# Designing a minibinder against a MarR family regulator

The target is a MarR family transcriptional regulator from Alphaproteobacteria.

Target sequence: MNDRFDDTAESHVATPKEILDKVLLYPNIDRDGLRLSLWSGFYTGPVFAQIEQRFGLYRDENNVLFALATYGQLTAKSICEFLGRPKNSISRAIDRLLKKGLIHTEVDPGDRRRVLLTIEPAGRDLHEQTLKIHKEREAHMLRSLTPVERTALDSILSKLIDDADSWIETF

The starting binder has 69 residues, forming two helices joined by a loop.

Starting sequence: SRYADIMEVLDILERQQAPLFDSDLRAARDPDDPDTPELIAEVEERYARFLAYLESKRQEAAEEFPDEA

Predicted starting complex, target first:
Amino acid sequence: MNDRFDDTAESHVATPKEILDKVLLYPNIDRDGLRLSLWSGFYTGPVFAQIEQRFGLYRDENNVLFALATYGQLTAKSICEFLGRPKNSISRAIDRLLKKGLIHTEVDPGDRRRVLLTIEPAGRDLHEQTLKIHKEREAHMLRSLTPVERTALDSILSKLIDDADSWIETF
Amino acid sequence: SRYADIMEVLDILERQQAPLFDSDLRAARDPDDPDTPELIAEVEERYARFLAYLESKRQEAAEEFPDEA
């Protein structure tokens, strides 16, 4: 700690954390949106770079596999709405996954005009490999949270996502 | 300065997104698919909106701290 016996003492050199905390308290910045964007970038960039490097799998291909492995059968529309990603990017990712034999389509037996996407065993195996990368990064970035804070975070994110229909289509 | 701190955070956001934009462009490129130009344009438009957002925030910081800008 710098000498602080009077106002003319040596300046404290701010750490990166101190700079970010001070900036995020300024009244003219969208504090929570910026914080979430920063956290997301520290997570998303390294994870997808490693997945692309190791598996040749692009972001939206990984996202589609994750959605299908997690929720089972989905329509392309449901995947787009869930991920909040552009329809054409998701459509291209689906086409590539189909060509790679990682997913397949079925006609919905309850509505013949609906096409359902389903993950193949090879797609599930690939998802499990990419999931290890996701889990390691997330665990590292969340390691300072207590179990109570982790539970609160899950609840907060669930509330925001449940409200997404009210703000995704309208700015 | 407070202005300099804000600019550093906005620069960090830009640096985080540039590799994702590059990756999205790689994913969009397929010379055998007729939808490639439309998908590239959509990727570029989203990135342009992000850059415009950052410029708006830089301008707000300059207005908030004019003596430091």

The site runs from a largely nonpolar stretch (target Val23, Tyr26, Leu34, Leu38), past Glu52 and Tyr58, to a basic region (Arg59, Arg85, Arg92, Arg96). All structures and binding effects here are computed estimates, not measurements.

## 1. R2K, I6F, V9I

Bearing these substitutions, the binder is predicted to bind with about unchanged strength. On helix 1, Lys2 and Phe6 form backbone hydrogen bonds with target Tyr26. Ile9 keeps target Leu34 but trades Val23 for Tyr26. The exchanges appear to balance, and the starting design remains the running best.

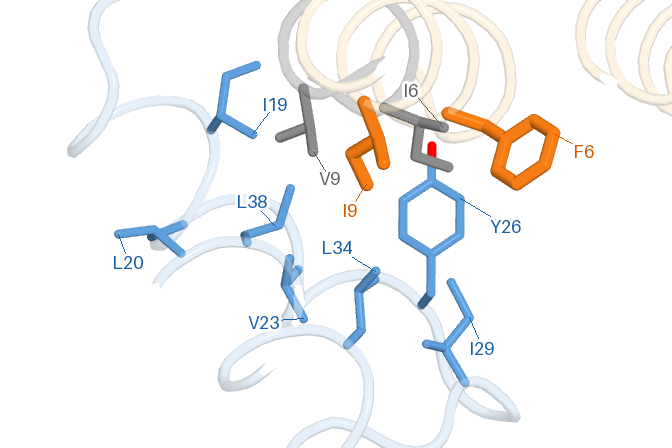
V9I and I6F near target Val23, Tyr26 and Leu34, with old side chains gray, new ones orange and target residues blue. In every panel, a dashed line is a polar contact in that particular model; the discussion ignores those that don't recur across predictions.

## 2. D35V, L39E, F65Y

Carrying these mutations, the binder forms a weaker predicted interaction than the running best. No reliable complex emerges, leaving the cause uncertain. Leu39, on helix 2, rested against target Asn88, Ser89 and Arg92, a fit glutamate may not reproduce. Loop residue Asp35 only grazed target Arg92, while Phe65 touched target Tyr26.

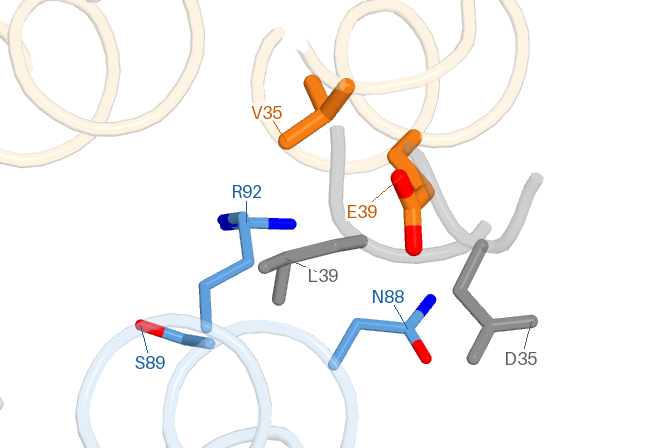
L39E and D35V near target Asn88, Ser89 and Arg92.

## 3. L13A, S23D, D33Y

On this prediction, these mutations would make binding much weaker. The binder cannot be placed reliably, but each change is a plausible cause. Alanine shortens the side chain that met target Leu38, aspartate puts negative charge beside target Glu52, and tyrosine removes the loop's salt bridge to target Arg92.

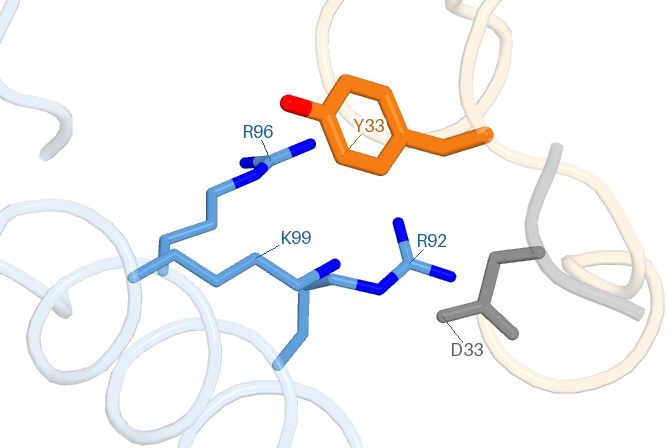
D33Y near target Arg92, Arg96 and Lys99, with the variant overlaid on the earlier pose.

## 4. D33Q, T36D, E60R

This variant is a much stronger predicted hit and becomes the running best. In the loop, Gln33 exchanges the salt bridge to target Arg92 for hydrogen bonds with Arg92, Asp95 and Arg96. An amide both donates and accepts hydrogen bonds, which may suit these mixed partners. Position 36 shifts its hydrogen bond from target Arg92 to Asn88, and Arg60 stays off the interface. No mutation can be credited alone.

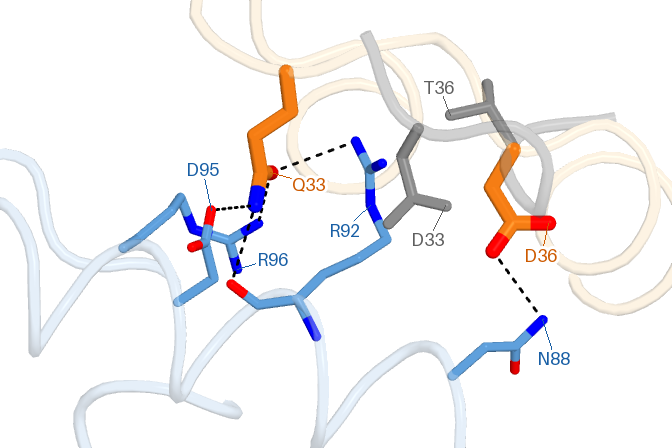
D33Q and T36D near target Asn88, Arg92, Asp95 and Arg96, with the old binder overlaid on the new pose.

## 5. E8R, A27V, E42M

This variant is predicted to show far weaker binding than the running best. Its placement is too uncertain to reveal why. Ala27, late in helix 1, sat against target Tyr58 and made backbone hydrogen bonds with Arg92 and Arg96, an arrangement valine could disturb. The replaced glutamates touched target Ile19 and Pro86.

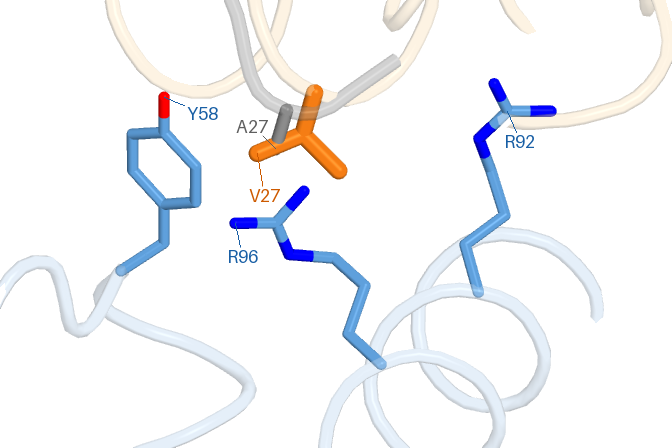
A27V near target Tyr58, Arg92 and Arg96.

## 6. R2P, D5A, Q33D

Where these mutations are made, predicted affinity drops sharply. Pro2 and Ala5 abandon target Tyr26, and Ala5 cannot keep the salt bridge to target Lys22. Asp33 forms salt bridges with target Arg92, Arg96 and Lys99 in place of glutamine's hydrogen bonds. Charge pairing apparently fails to offset the combined losses.

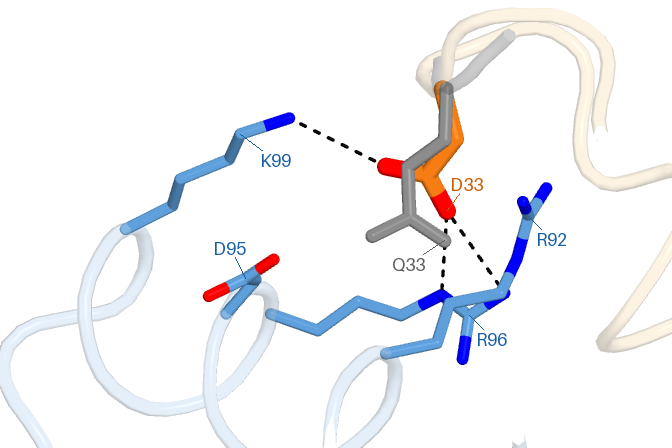
Q33D near target Arg92, Asp95, Arg96 and Lys99.

## 7. Q16F, R26H, F65S

Bearing these substitutions, the binder is expected to bind far less strongly. Midway along helix 1, Phe16 reaches target Phe42 and Pro46 but cannot make glutamine's hydrogen bond to the Leu38 backbone. His26 replaces a salt bridge to target Glu52 with a hydrogen bond. Both polar losses may matter, whereas position 65 has no lasting contact before or after.

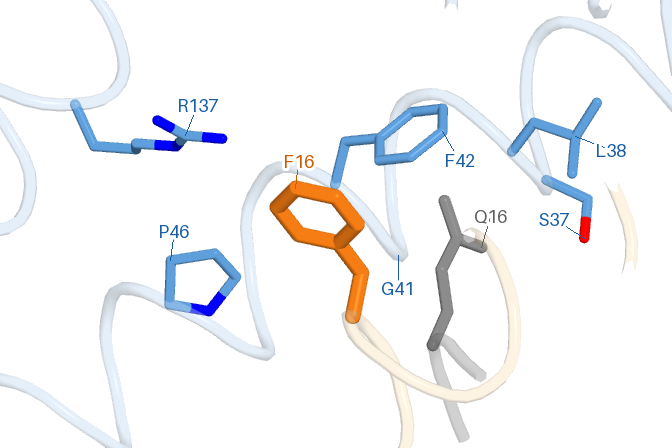
Q16F near target Leu38, Gly41, Phe42 and Pro46.

## 8. M7L, V43I, E64T

Carrying these mutations, the binder forms a stronger predicted interaction and becomes the running best. At the end of helix 2, Thr64 hydrogen-bonds to target Asn28, which glutamate only brushed in the previous running best. Leu7 and Ile43 do not touch the target but might adjust the helices, since binder Ile6 and Val9 gain target Val23 and Leu20, respectively.

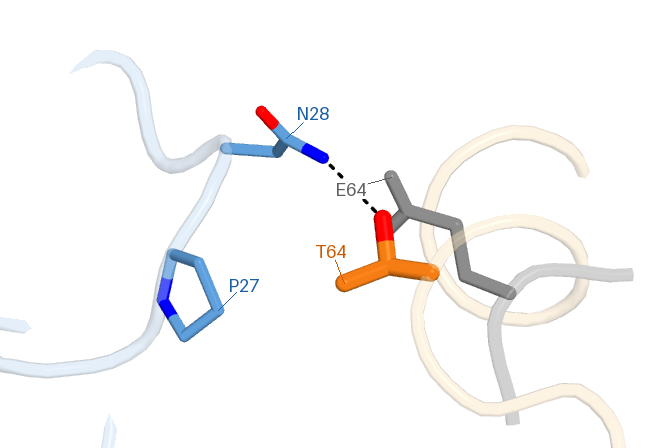
E64T near target Pro27 and Asn28.

## 9. A27F, Q33D, K57L

On this prediction, these mutations would make binding weaker. Phe27 spreads across more target surface, including Glu61 and Ala93, but loses the backbone hydrogen bond to Arg96. Asp33 again swaps hydrogen bonds for salt bridges, and Leu57 gives up helix 2's salt bridge to target Asp30. The extra surface apparently does not compensate.

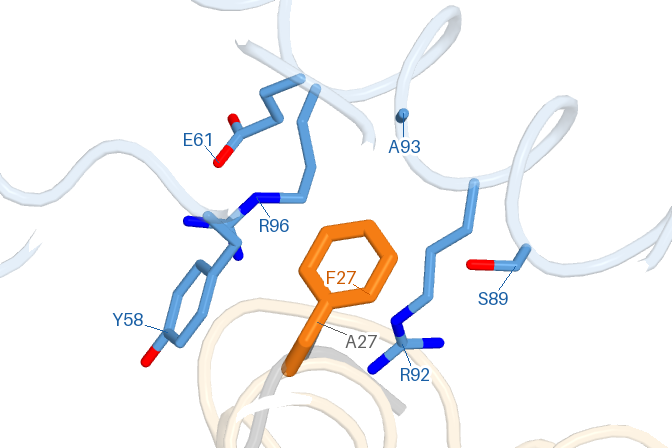
A27F near target Tyr58, Glu61, Arg92, Ala93 and Arg96.

## 10. L39F, Y53K, K57L

This variant is a much weaker predicted hit than the running best. Phe39 retains target Asn88 and Ser89 but trades Pro86 for Arg92, so the ring may sit differently from leucine. Lys53 loses a faint contact with target Asp30, and Leu57 again forfeits the salt bridge to it.

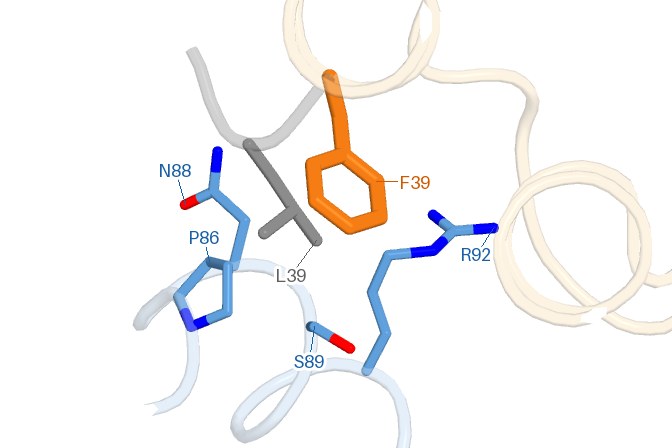
L39F near target Pro86, Asn88, Ser89 and Arg92.

## 11. I6M, D24W, L39Q

This variant is expected to show far weaker binding than the running best. Met6 leaves the nonpolar patch of target Val23, Tyr26 and Ile29. Trp24 lies against target Arg85 but cannot make aspartate's salt bridges to Arg59 and Arg85. Gln39 exchanges leucine's packing for hydrogen bonds to target Ser89 and Arg92. The losses thus span both helices.

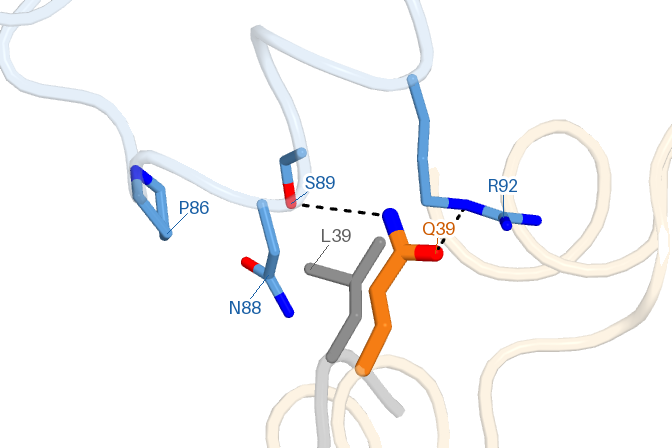
L39Q near target Pro86, Asn88, Ser89 and Arg92.

## 12. A27T, A28V, R46N

Where these mutations are made, modelled affinity falls steeply. Thr27 leaves target Tyr58, and both Thr27 and Val28 lose backbone hydrogen bonds to target Arg92, suggesting that the end of helix 1 shifts. On helix 2, the shorter Asn46 keeps target Pro86 but loses the hydrogen bond to the Gly84 backbone.

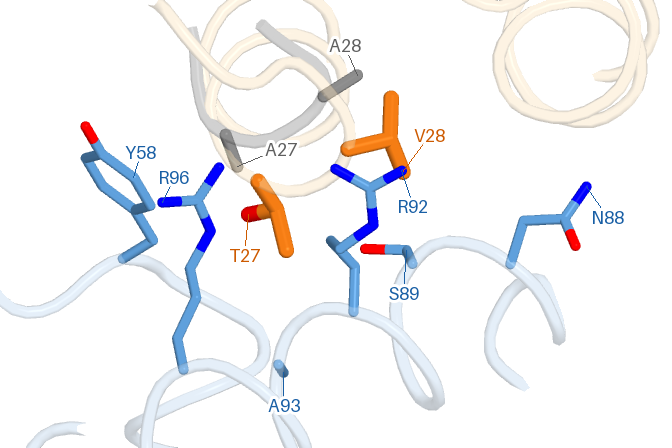
A27T and A28V near target Tyr58, Ser89, Arg92 and Arg96.

## 13. L13M, A28Q, L39E

Bearing these substitutions, the binder is predicted to bind much less strongly. Met13 keeps target Leu38 while trading Ser37 for Leu34. Gln28 adds a hydrogen bond to target Arg92, but neighboring Ala27 loses its own. Glu39 loses target Pro86, as Phe39 and Gln39 did, hinting that leucine's shape matters.

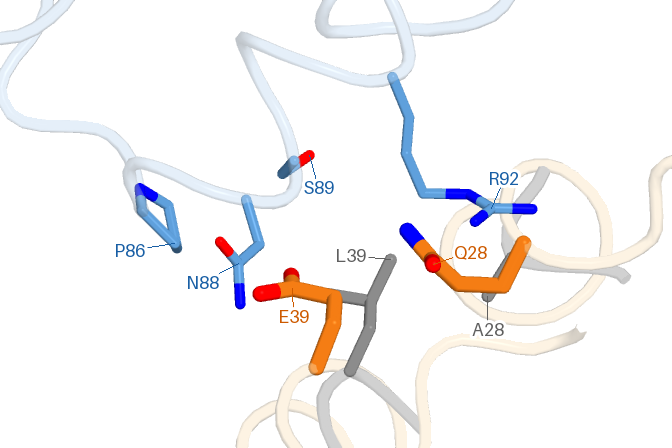
L39E and A28Q near target Pro86, Asn88, Ser89 and Arg92.

## 14. A27L, P34I, F65L

Carrying these mutations, the binder forms a far weaker computed interaction. Leu27, like Phe27, touches more of the target yet loses the backbone hydrogen bond to Arg96. In the loop, Ile34 preserves proline's backbone bond to target Arg92. Leu65 loses the aromatic ring's contacts with target Tyr26 and Pro27, so both ends of the interface may suffer.

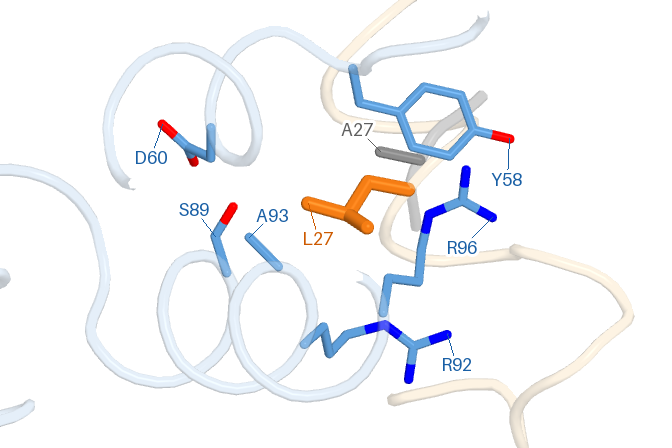
A27L near target Tyr58, Arg92, Ala93 and Arg96.

## 15. Q33I, E38R, E42R

On this prediction, these mutations would make binding weaker. Ile33 lies against target Arg92, Asp95, Arg96 and Lys99, but its side chain cannot hydrogen-bond. On helix 2, Arg38 still skims target Asn88 and Arg42 still meets Pro86, although their positive charge may be unwelcome near this basic surface.

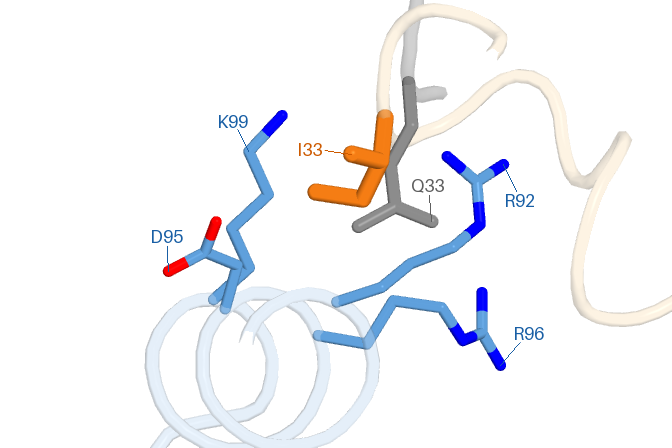
Q33I near target Arg92, Asp95, Arg96 and Lys99.

## 16. D24H, R46Y, T64W

This variant is a much weaker predicted hit than the running best. His24 hydrogen-bonds to target Arg85 but, like tryptophan, loses the salt bridges, suggesting that negative charge matters here. Tyr46 disengages from target Gly84 and Pro86. Trp64 touches target Asn28 without threonine's hydrogen bond.

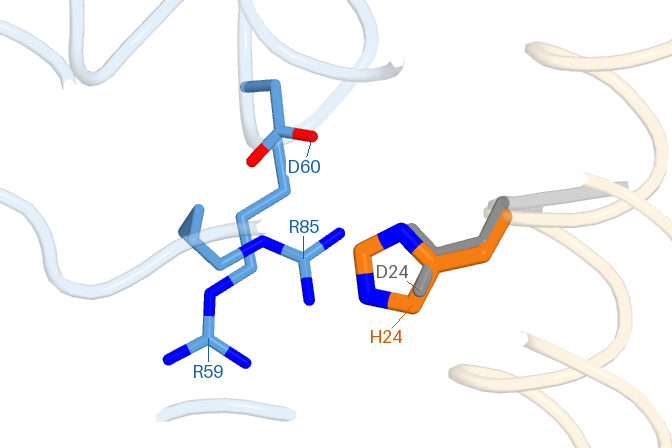
D24H near target Arg59, Asp60 and Arg85.

## The final design

The overall best is variant 8, which carries D33Q, T36D and E60R together with M7L, V43I and E64T. Its interface is modelled confidently, and its predicted binding is much stronger than that of the starting design.

Final sequence: SRYADILEVLDILERQQAPLFDSDLRAARDPDQPDDPELIAEIEERYARFLAYLESKRQRAAETFPDEA

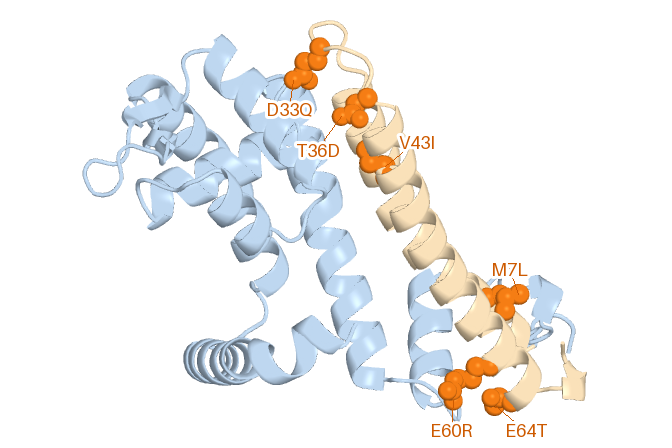
The final complex, with the target pale blue, the binder pale orange and mutated side chains as orange spheres.

## What this target wants

Because mutations came in groups, the preferences at individual positions are inferences.

The predictions favor nonpolar side chains along helix 1, with Ile6, Val9, Ile12, Leu13 and Leu20 covering the target from Val23 to Phe48. Polar partners accompany them: Asp5 for target Lys22 and Tyr26, Gln16 for the target Leu38 backbone, Ser23 and Arg26 for target Glu52, and Asp24 for target Arg59 and Arg85.

Near target Arg92 and Arg96, they favor small alanines at binder positions 27 and 28 and a hydrogen-bonding glutamine at 33, accompanied by Asp36. On and just beyond helix 2, they favor Leu39 against target Pro86, Arg46 for the target Gly84 backbone, Lys57 for target Asp30, Thr64 for target Asn28, and Phe65 against target Tyr26 and Pro27.

The predictions argue against enlarging Ala27 or Ala28, neutralizing Asp24, replacing Leu39 with a polar or aromatic residue, and trading specific hydrogen bonds for bulk. Nor does a basic surface call for an acid everywhere: both variants that restore Asp33 are predicted to bind more weakly, despite their added salt bridges.